Interviewer: What surface of the target does this minibinder cover?

Designer: It lies along an exposed strand and the neighbouring helices of GTP cyclohydrolase 1 from Ferroacidibacillus organovorans. All structures and effects on binding here are computed, with nothing measured at the bench.

Interviewer: The target sequence is MAHVDQEKIQAAVRMILEAVGENPDREGLLETPARVGRLYAEVFAGLHQDPREQLQTIFNEDHNELVLVKDITFYSMCEHHLVPFFGKAHVAYIPQGAKITGLSKLARLVESAARRPQLQERLTATVADSLVDQLDPLGVAVMVEAEHMCMAMRGVNKPGTKTLTTAVRGAFLEDSHRRAEVFQMMRQ

The binder starts as VILTEDQLEQLIDFLAGLPVQNMAVHIGDVTEDPDDGRFDVRVDAVDADGEPFDREVDAFIEEIRR

Folding the sequences together gives this model.
């Protein structure tokens, strides 16, 4: 079973501190390599997971109506600089074939997909494609709104930039009325 | 492109009407004032084959900025 190598991370963090001109042996930094090692074990845990496995399929013939979960908080890492991006994901699907999943499993899907270095567009597509693969739904719509710390922290431009990404599959791609309606619901 | 809040909302509604499989809308501030009311907006929207909607988006933006 793959895992995050915290000892390797600790050594790398010490090297980064030295490279930026700090003294890694000063009291304030003595525990920093170990703290970053534990942090990275958490925020990169998704690299060793299959997001599809977070979806537990339940068979229920009475659920063929839209399922929407809004405001799923997530934190992820931008692969360009390993700096966070974070925000909210909104996930919707229309069941078919009586296949559904628990609402809490949608949040776990997002968390698993988010805990890796990536792009926001890839996070959004991974969530949508995981639902397609696991539940074979009539349609999927995913919307992610996030702030990117790499843009907020760098002195190139302005703090407060946001990126909105969407991914749609099946009925939401093919039916403009369903697509517009679900996006309206997500934006409320 | 520089849009007002109302223009940004119109753009998002327009995009929802297109068969966009994957979309990204990058929304930046124009100034450090959060109440400025203007946004620096960039759109990447593609169909199921990965082909962009650049012409449709550009034409719509030109229309709403009148």

The first mutant changes the binder's asparagine 22 to isoleucine and histidine 26 to asparagine. What happens?

Designer: Both sit in the binder's second strand, where Asn22 hydrogen-bonds to target Arg169, and His26 hydrogen-bonds to and rests against target Thr163. The mutant ranks far lower, so the start remains the working design. No reliable complex is predicted. Losing those polar contacts may be why, but neither substitution can be singled out.

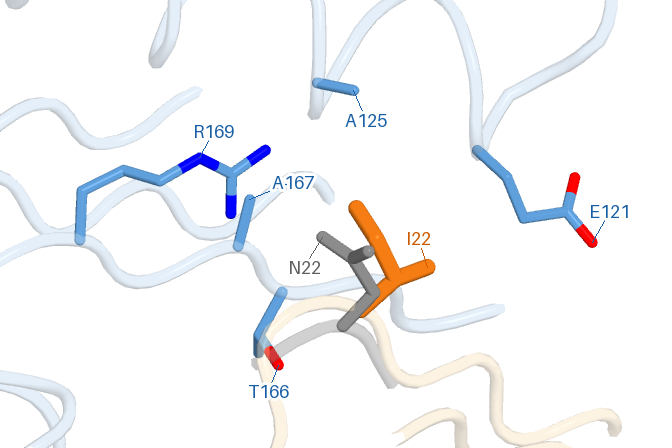
Asparagine 22 to isoleucine near target Glu121, Thr166 and Arg169, with the old side chain gray, the new one orange and target residues blue. Throughout, dashed lines are the polar contacts of just the one model drawn; the text follows the consensus of the predictions, so the two can differ.

Interviewer: What about valine 20 to isoleucine with glutamine 21 to alanine?

Designer: Val20, in a loop, only grazes target Val168 and Leu173. Gln21, in the strand, makes backbone hydrogen bonds with target Val168 and Arg169 and leans on that arginine. Computed binding goes up, and both substitutions enter the working design. Ile20 grazes the same residues, while Ala21 keeps the backbone bonds without the packing. Binder Ala16 also loses its packing against target Ala180. These contacts don't explain the gain.

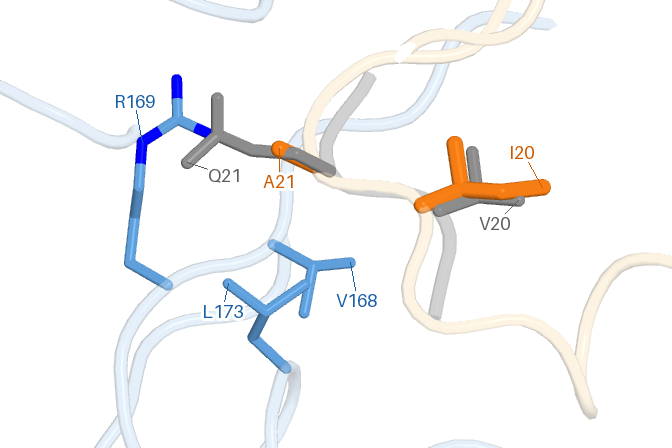
Valine 20 to isoleucine and glutamine 21 to alanine, beside target Val168, Arg169 and Leu173.

Interviewer: And aspartate 29 to leucine?

Designer: This loop residue brushes target Lys158, Pro159 and Gly160. The mutant ranks about the same and isn't kept. Leu29 skims target Lys158, Pro159 and Thr161, probably too lightly for its chemistry to matter.

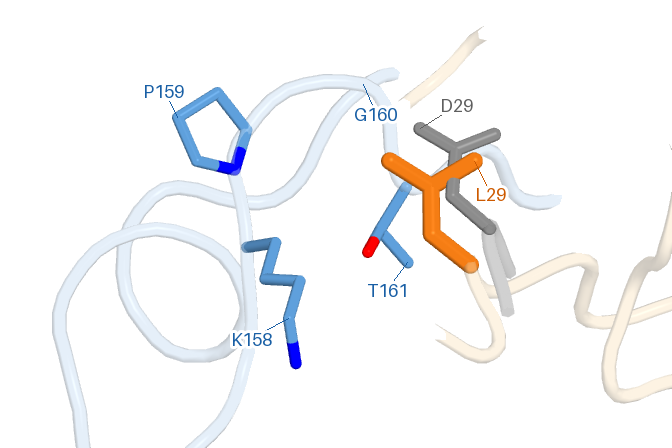
Aspartate 29 to leucine, beside target Lys158 through Thr161.

Interviewer: How does glutamate 9 to leucine fare with alanine 16 to lysine?

Designer: In the binder's first helix, Glu9 forms a salt bridge with target Arg187, and the Ala16 backbone hydrogen-bonds to target Arg179. The pair is expected to reduce affinity sharply and is dropped. The binder's placement becomes uncertain. Removing a negative charge and adding a positive one plausibly suits these arginines poorly.

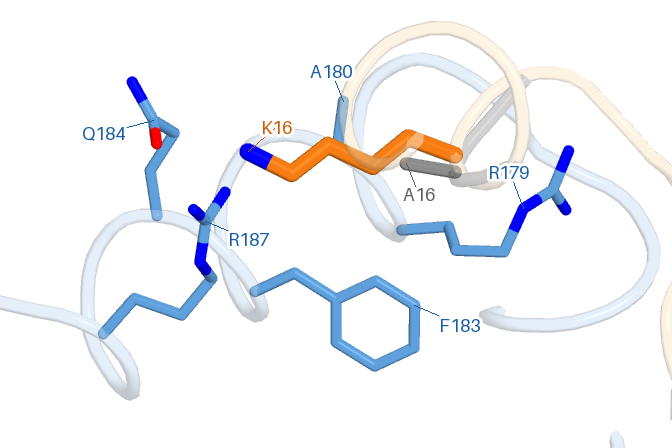
Alanine 16 to lysine, laid onto the earlier pose near target Arg179, Phe183 and Arg187.

Interviewer: Isoleucine 12 to aspartate?

Designer: Ile12, in the same helix, lies against target Arg187. This mutant ranks far worse, with no dependable pose, so isoleucine stays. Although aspartate could in principle pair with arginine, the position seems to need nonpolar bulk, and aspartate also tends to weaken helices.

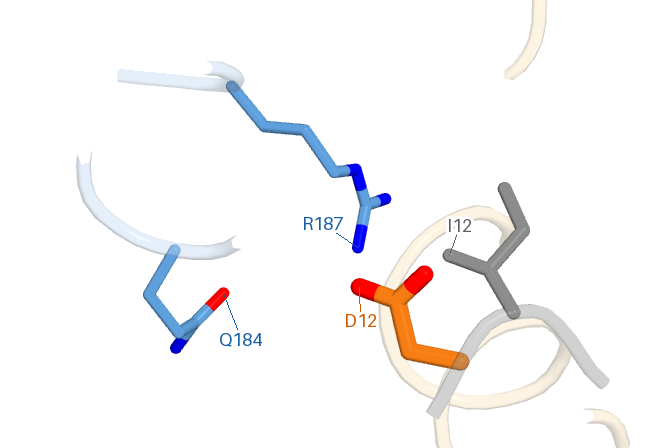
Isoleucine 12 to aspartate, overlaid on the earlier pose beside target Gln184 and Arg187.

Interviewer: What comes of proline 19 to alanine with asparagine 22 to leucine?

Designer: Pro19, in the loop before the strand, lightly touches target Leu173 and Arg179, and Asn22 has its hydrogen bond to target Arg169. Computed binding goes down steeply, and the working design stands. New contacts can't be assigned. Leucine's side chain cannot make that bond, and alanine may loosen the loop, so either could be responsible.

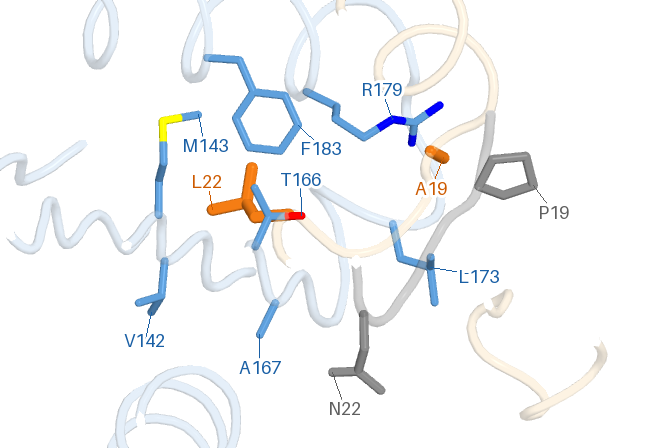
Proline 19 to alanine and asparagine 22 to leucine, on the earlier pose near target Thr166, Leu173 and Arg179.

Interviewer: And leucine 18 to methionine?

Designer: Leu18, in that loop, hydrogen-bonds to target Arg179 through its backbone. The ranking hardly moves, so leucine remains. Met18 makes the same bond, as one might expect of a contact that doesn't use the side chain.

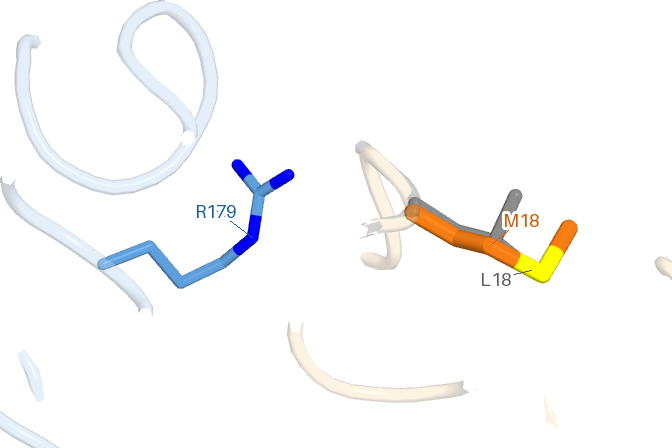
Leucine 18 to methionine, beside target Arg179.

Interviewer: Take proline 19 to isoleucine with methionine 23 to arginine.

Designer: Pro19 has its light contacts with target Leu173 and Arg179, while Met23 pairs backbones with target Thr166 and nestles against it. The mutant ranks far lower and is set aside. It has no convincing placement, perhaps because arginine brings charge into a packed site, perhaps because the loop loses its proline.

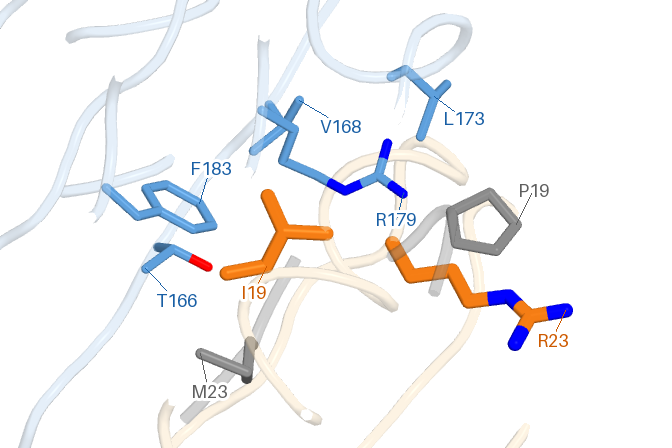
Proline 19 to isoleucine and methionine 23 to arginine, on the earlier pose near target Thr166, Leu173 and Phe183.

Interviewer: What does alanine 21 to glycine do?

Designer: Ala21 makes backbone hydrogen bonds with target Val168 and Arg169. Glycine is expected to reduce affinity greatly, so alanine is retained. The same bonds persist, so the contacts offer no explanation. Glycine's flexibility may make the strand costlier to hold in shape.

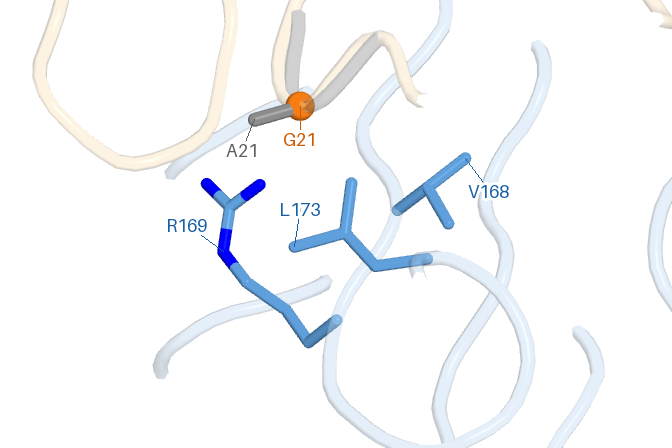
Alanine 21 to glycine, beside target Val168, Arg169 and Leu173.

Interviewer: Alanine 16 to aspartate with valine 25 to histidine?

Designer: Both original residues bond through their backbones, Ala16 to target Arg179 and Val25, in the strand, to target Leu164. Computed binding goes far down, and neither substitution is kept. No trustworthy complex emerges. Aspartate may unsettle the helix, or histidine may fit the strand less well than valine.

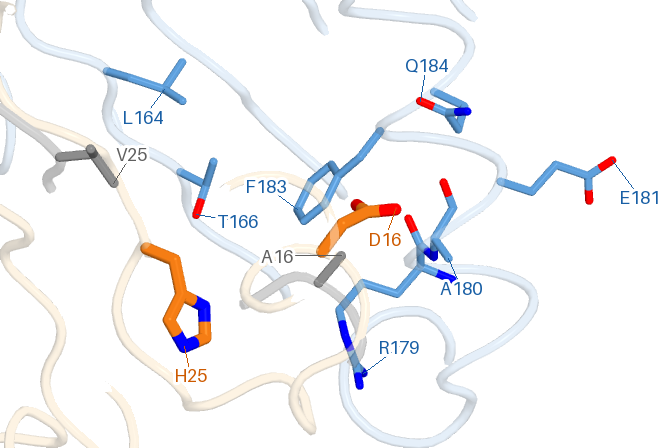
Alanine 16 to aspartate and valine 25 to histidine, on the earlier pose near target Leu164, Arg179 and Phe183.

Interviewer: How about alanine 16 to isoleucine with proline 19 to leucine?

Designer: Ala16 bonds to target Arg179, which Pro19 grazes along with target Leu173. This ranks far worse than the working design, which stays. The pose is unresolved. Isoleucine branches close to the backbone, which can be awkward in a helix, but losing proline could account for the result by itself.

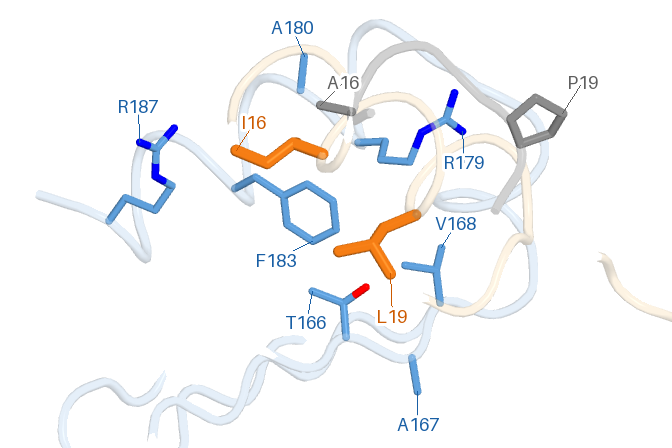
Alanine 16 to isoleucine and proline 19 to leucine, on the earlier pose near target Val168, Arg179 and Phe183.

Interviewer: And alanine 21 to tyrosine with valine 25 to arginine?

Designer: Ala21 and Val25 pair with the target backbone at Val168 and Leu164, respectively. The mutant ranks much lower and is discarded. With no reliable pose, I can only suggest that one or both bulky side chains disturb the strand pairing.

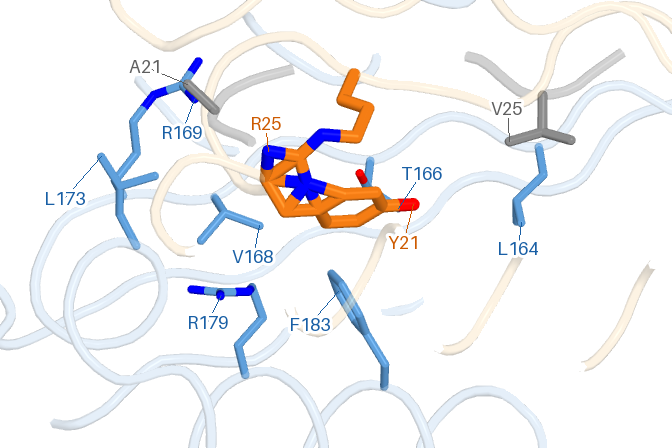
Alanine 21 to tyrosine and valine 25 to arginine, on the earlier pose near target Leu164, Val168 and Arg169.

Interviewer: What about proline 19 to valine alone?

Designer: Pro19 merely brushes target Leu173 and Arg179. Computed binding goes down heavily, no clear pose remains, and proline stays. Its ring probably shapes the loop between helix and strand, which fits the poor showing of every mutant that replaces it.

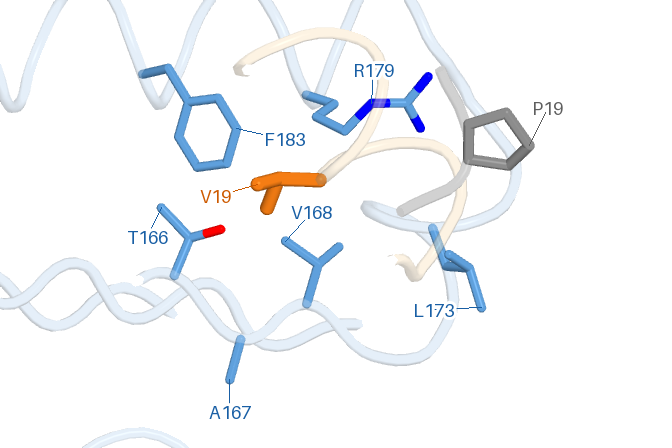
Proline 19 to valine, on the earlier pose near target Val168, Leu173 and Arg179.

Interviewer: And alanine 16 to leucine?

Designer: Ala16 offers its backbone hydrogen bond to target Arg179. The substitution is expected to enhance affinity and joins the working design. Leu16 trades that bond for packing against target Met143, Phe183 and Arg187, while binder Ile12 shifts from target Arg187 to Leu164. Leucine likely fills a largely nonpolar patch beyond alanine's reach. Lysine, aspartate and isoleucine here each come with another substitution, so their own effects are unknown.

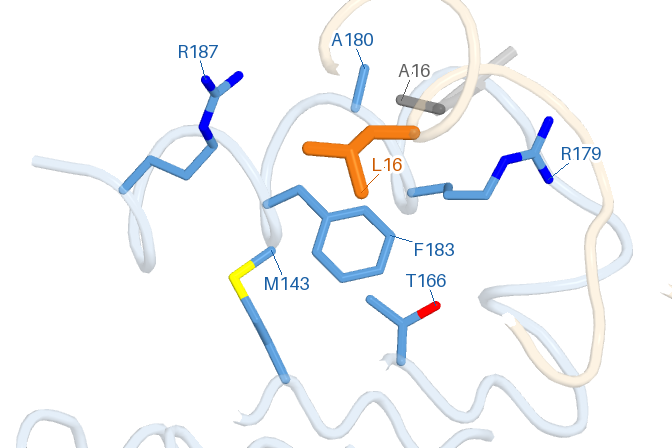
Alanine 16 to leucine, beside target Met143, Arg179, Phe183 and Arg187.

Interviewer: Histidine 26 to glutamine?

Designer: His26 rests on target Thr163 and hydrogen-bonds to it. Computed binding is essentially level, so histidine stays. Gln26 only skims target Lys162 and Thr163, but binder Asp44 is no longer close to the like-charged target Glu121. The loss and the relief may cancel.

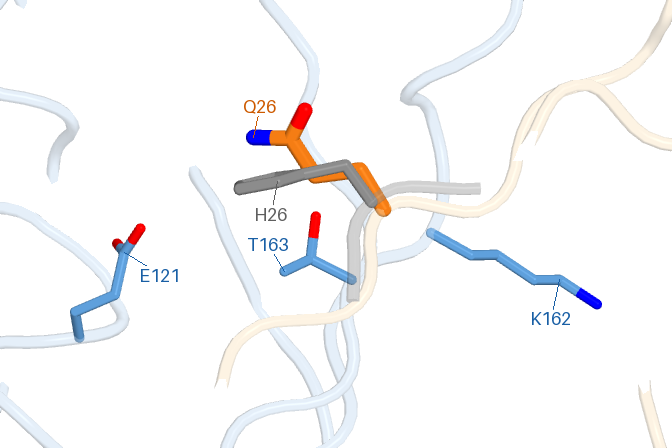
Histidine 26 to glutamine, beside target Glu121, Lys162 and Thr163.

Interviewer: Which design ranks highest overall?

Designer: The one carrying valine 20 to isoleucine, glutamine 21 to alanine and alanine 16 to leucine. It ranks far higher than the start, with a confidently predicted interface. Its sequence is VILTEDQLEQLIDFLLGLPIANMAVHIGDVTEDPDDGRFDVRVDAVDADGEPFDREVDAFIEEIRR

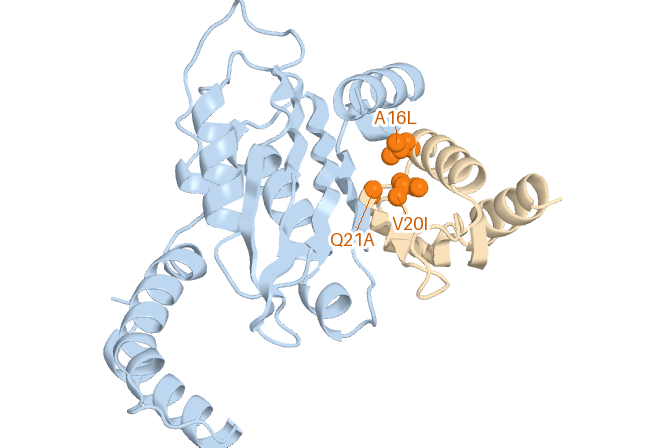
The whole final complex, with the target pale blue, the binder pale orange and side chains that differ from the start as orange spheres.

Interviewer: What does this target want from a binder?

Designer: The predictions favor a strand whose Ala21, Met23, Val25 and Ile27 pair backbones with target Val168, Thr166, Leu164 and Lys162. Alanine at 21 ranks well alongside Ile20. Polar Asn22 reaches target Arg169, though no mutant isolates its contribution.

On the binder's helix, they favor nonpolar side chains, with Ile12 against target Leu164 and Leu16 against target Met143, Phe183 and Arg187. Binder Asp13 adds a salt bridge to that arginine, and the backbones of binder Gly17 and Leu18 engage target Arg179. Binder positions 18, 26 and 29 tolerate the substitutions tried.

The predictions disfavor aspartate at 12, glycine at 21 and, less certainly, large or charged replacements at 23 and 25. They also favor keeping Pro19, however little of the target it touches.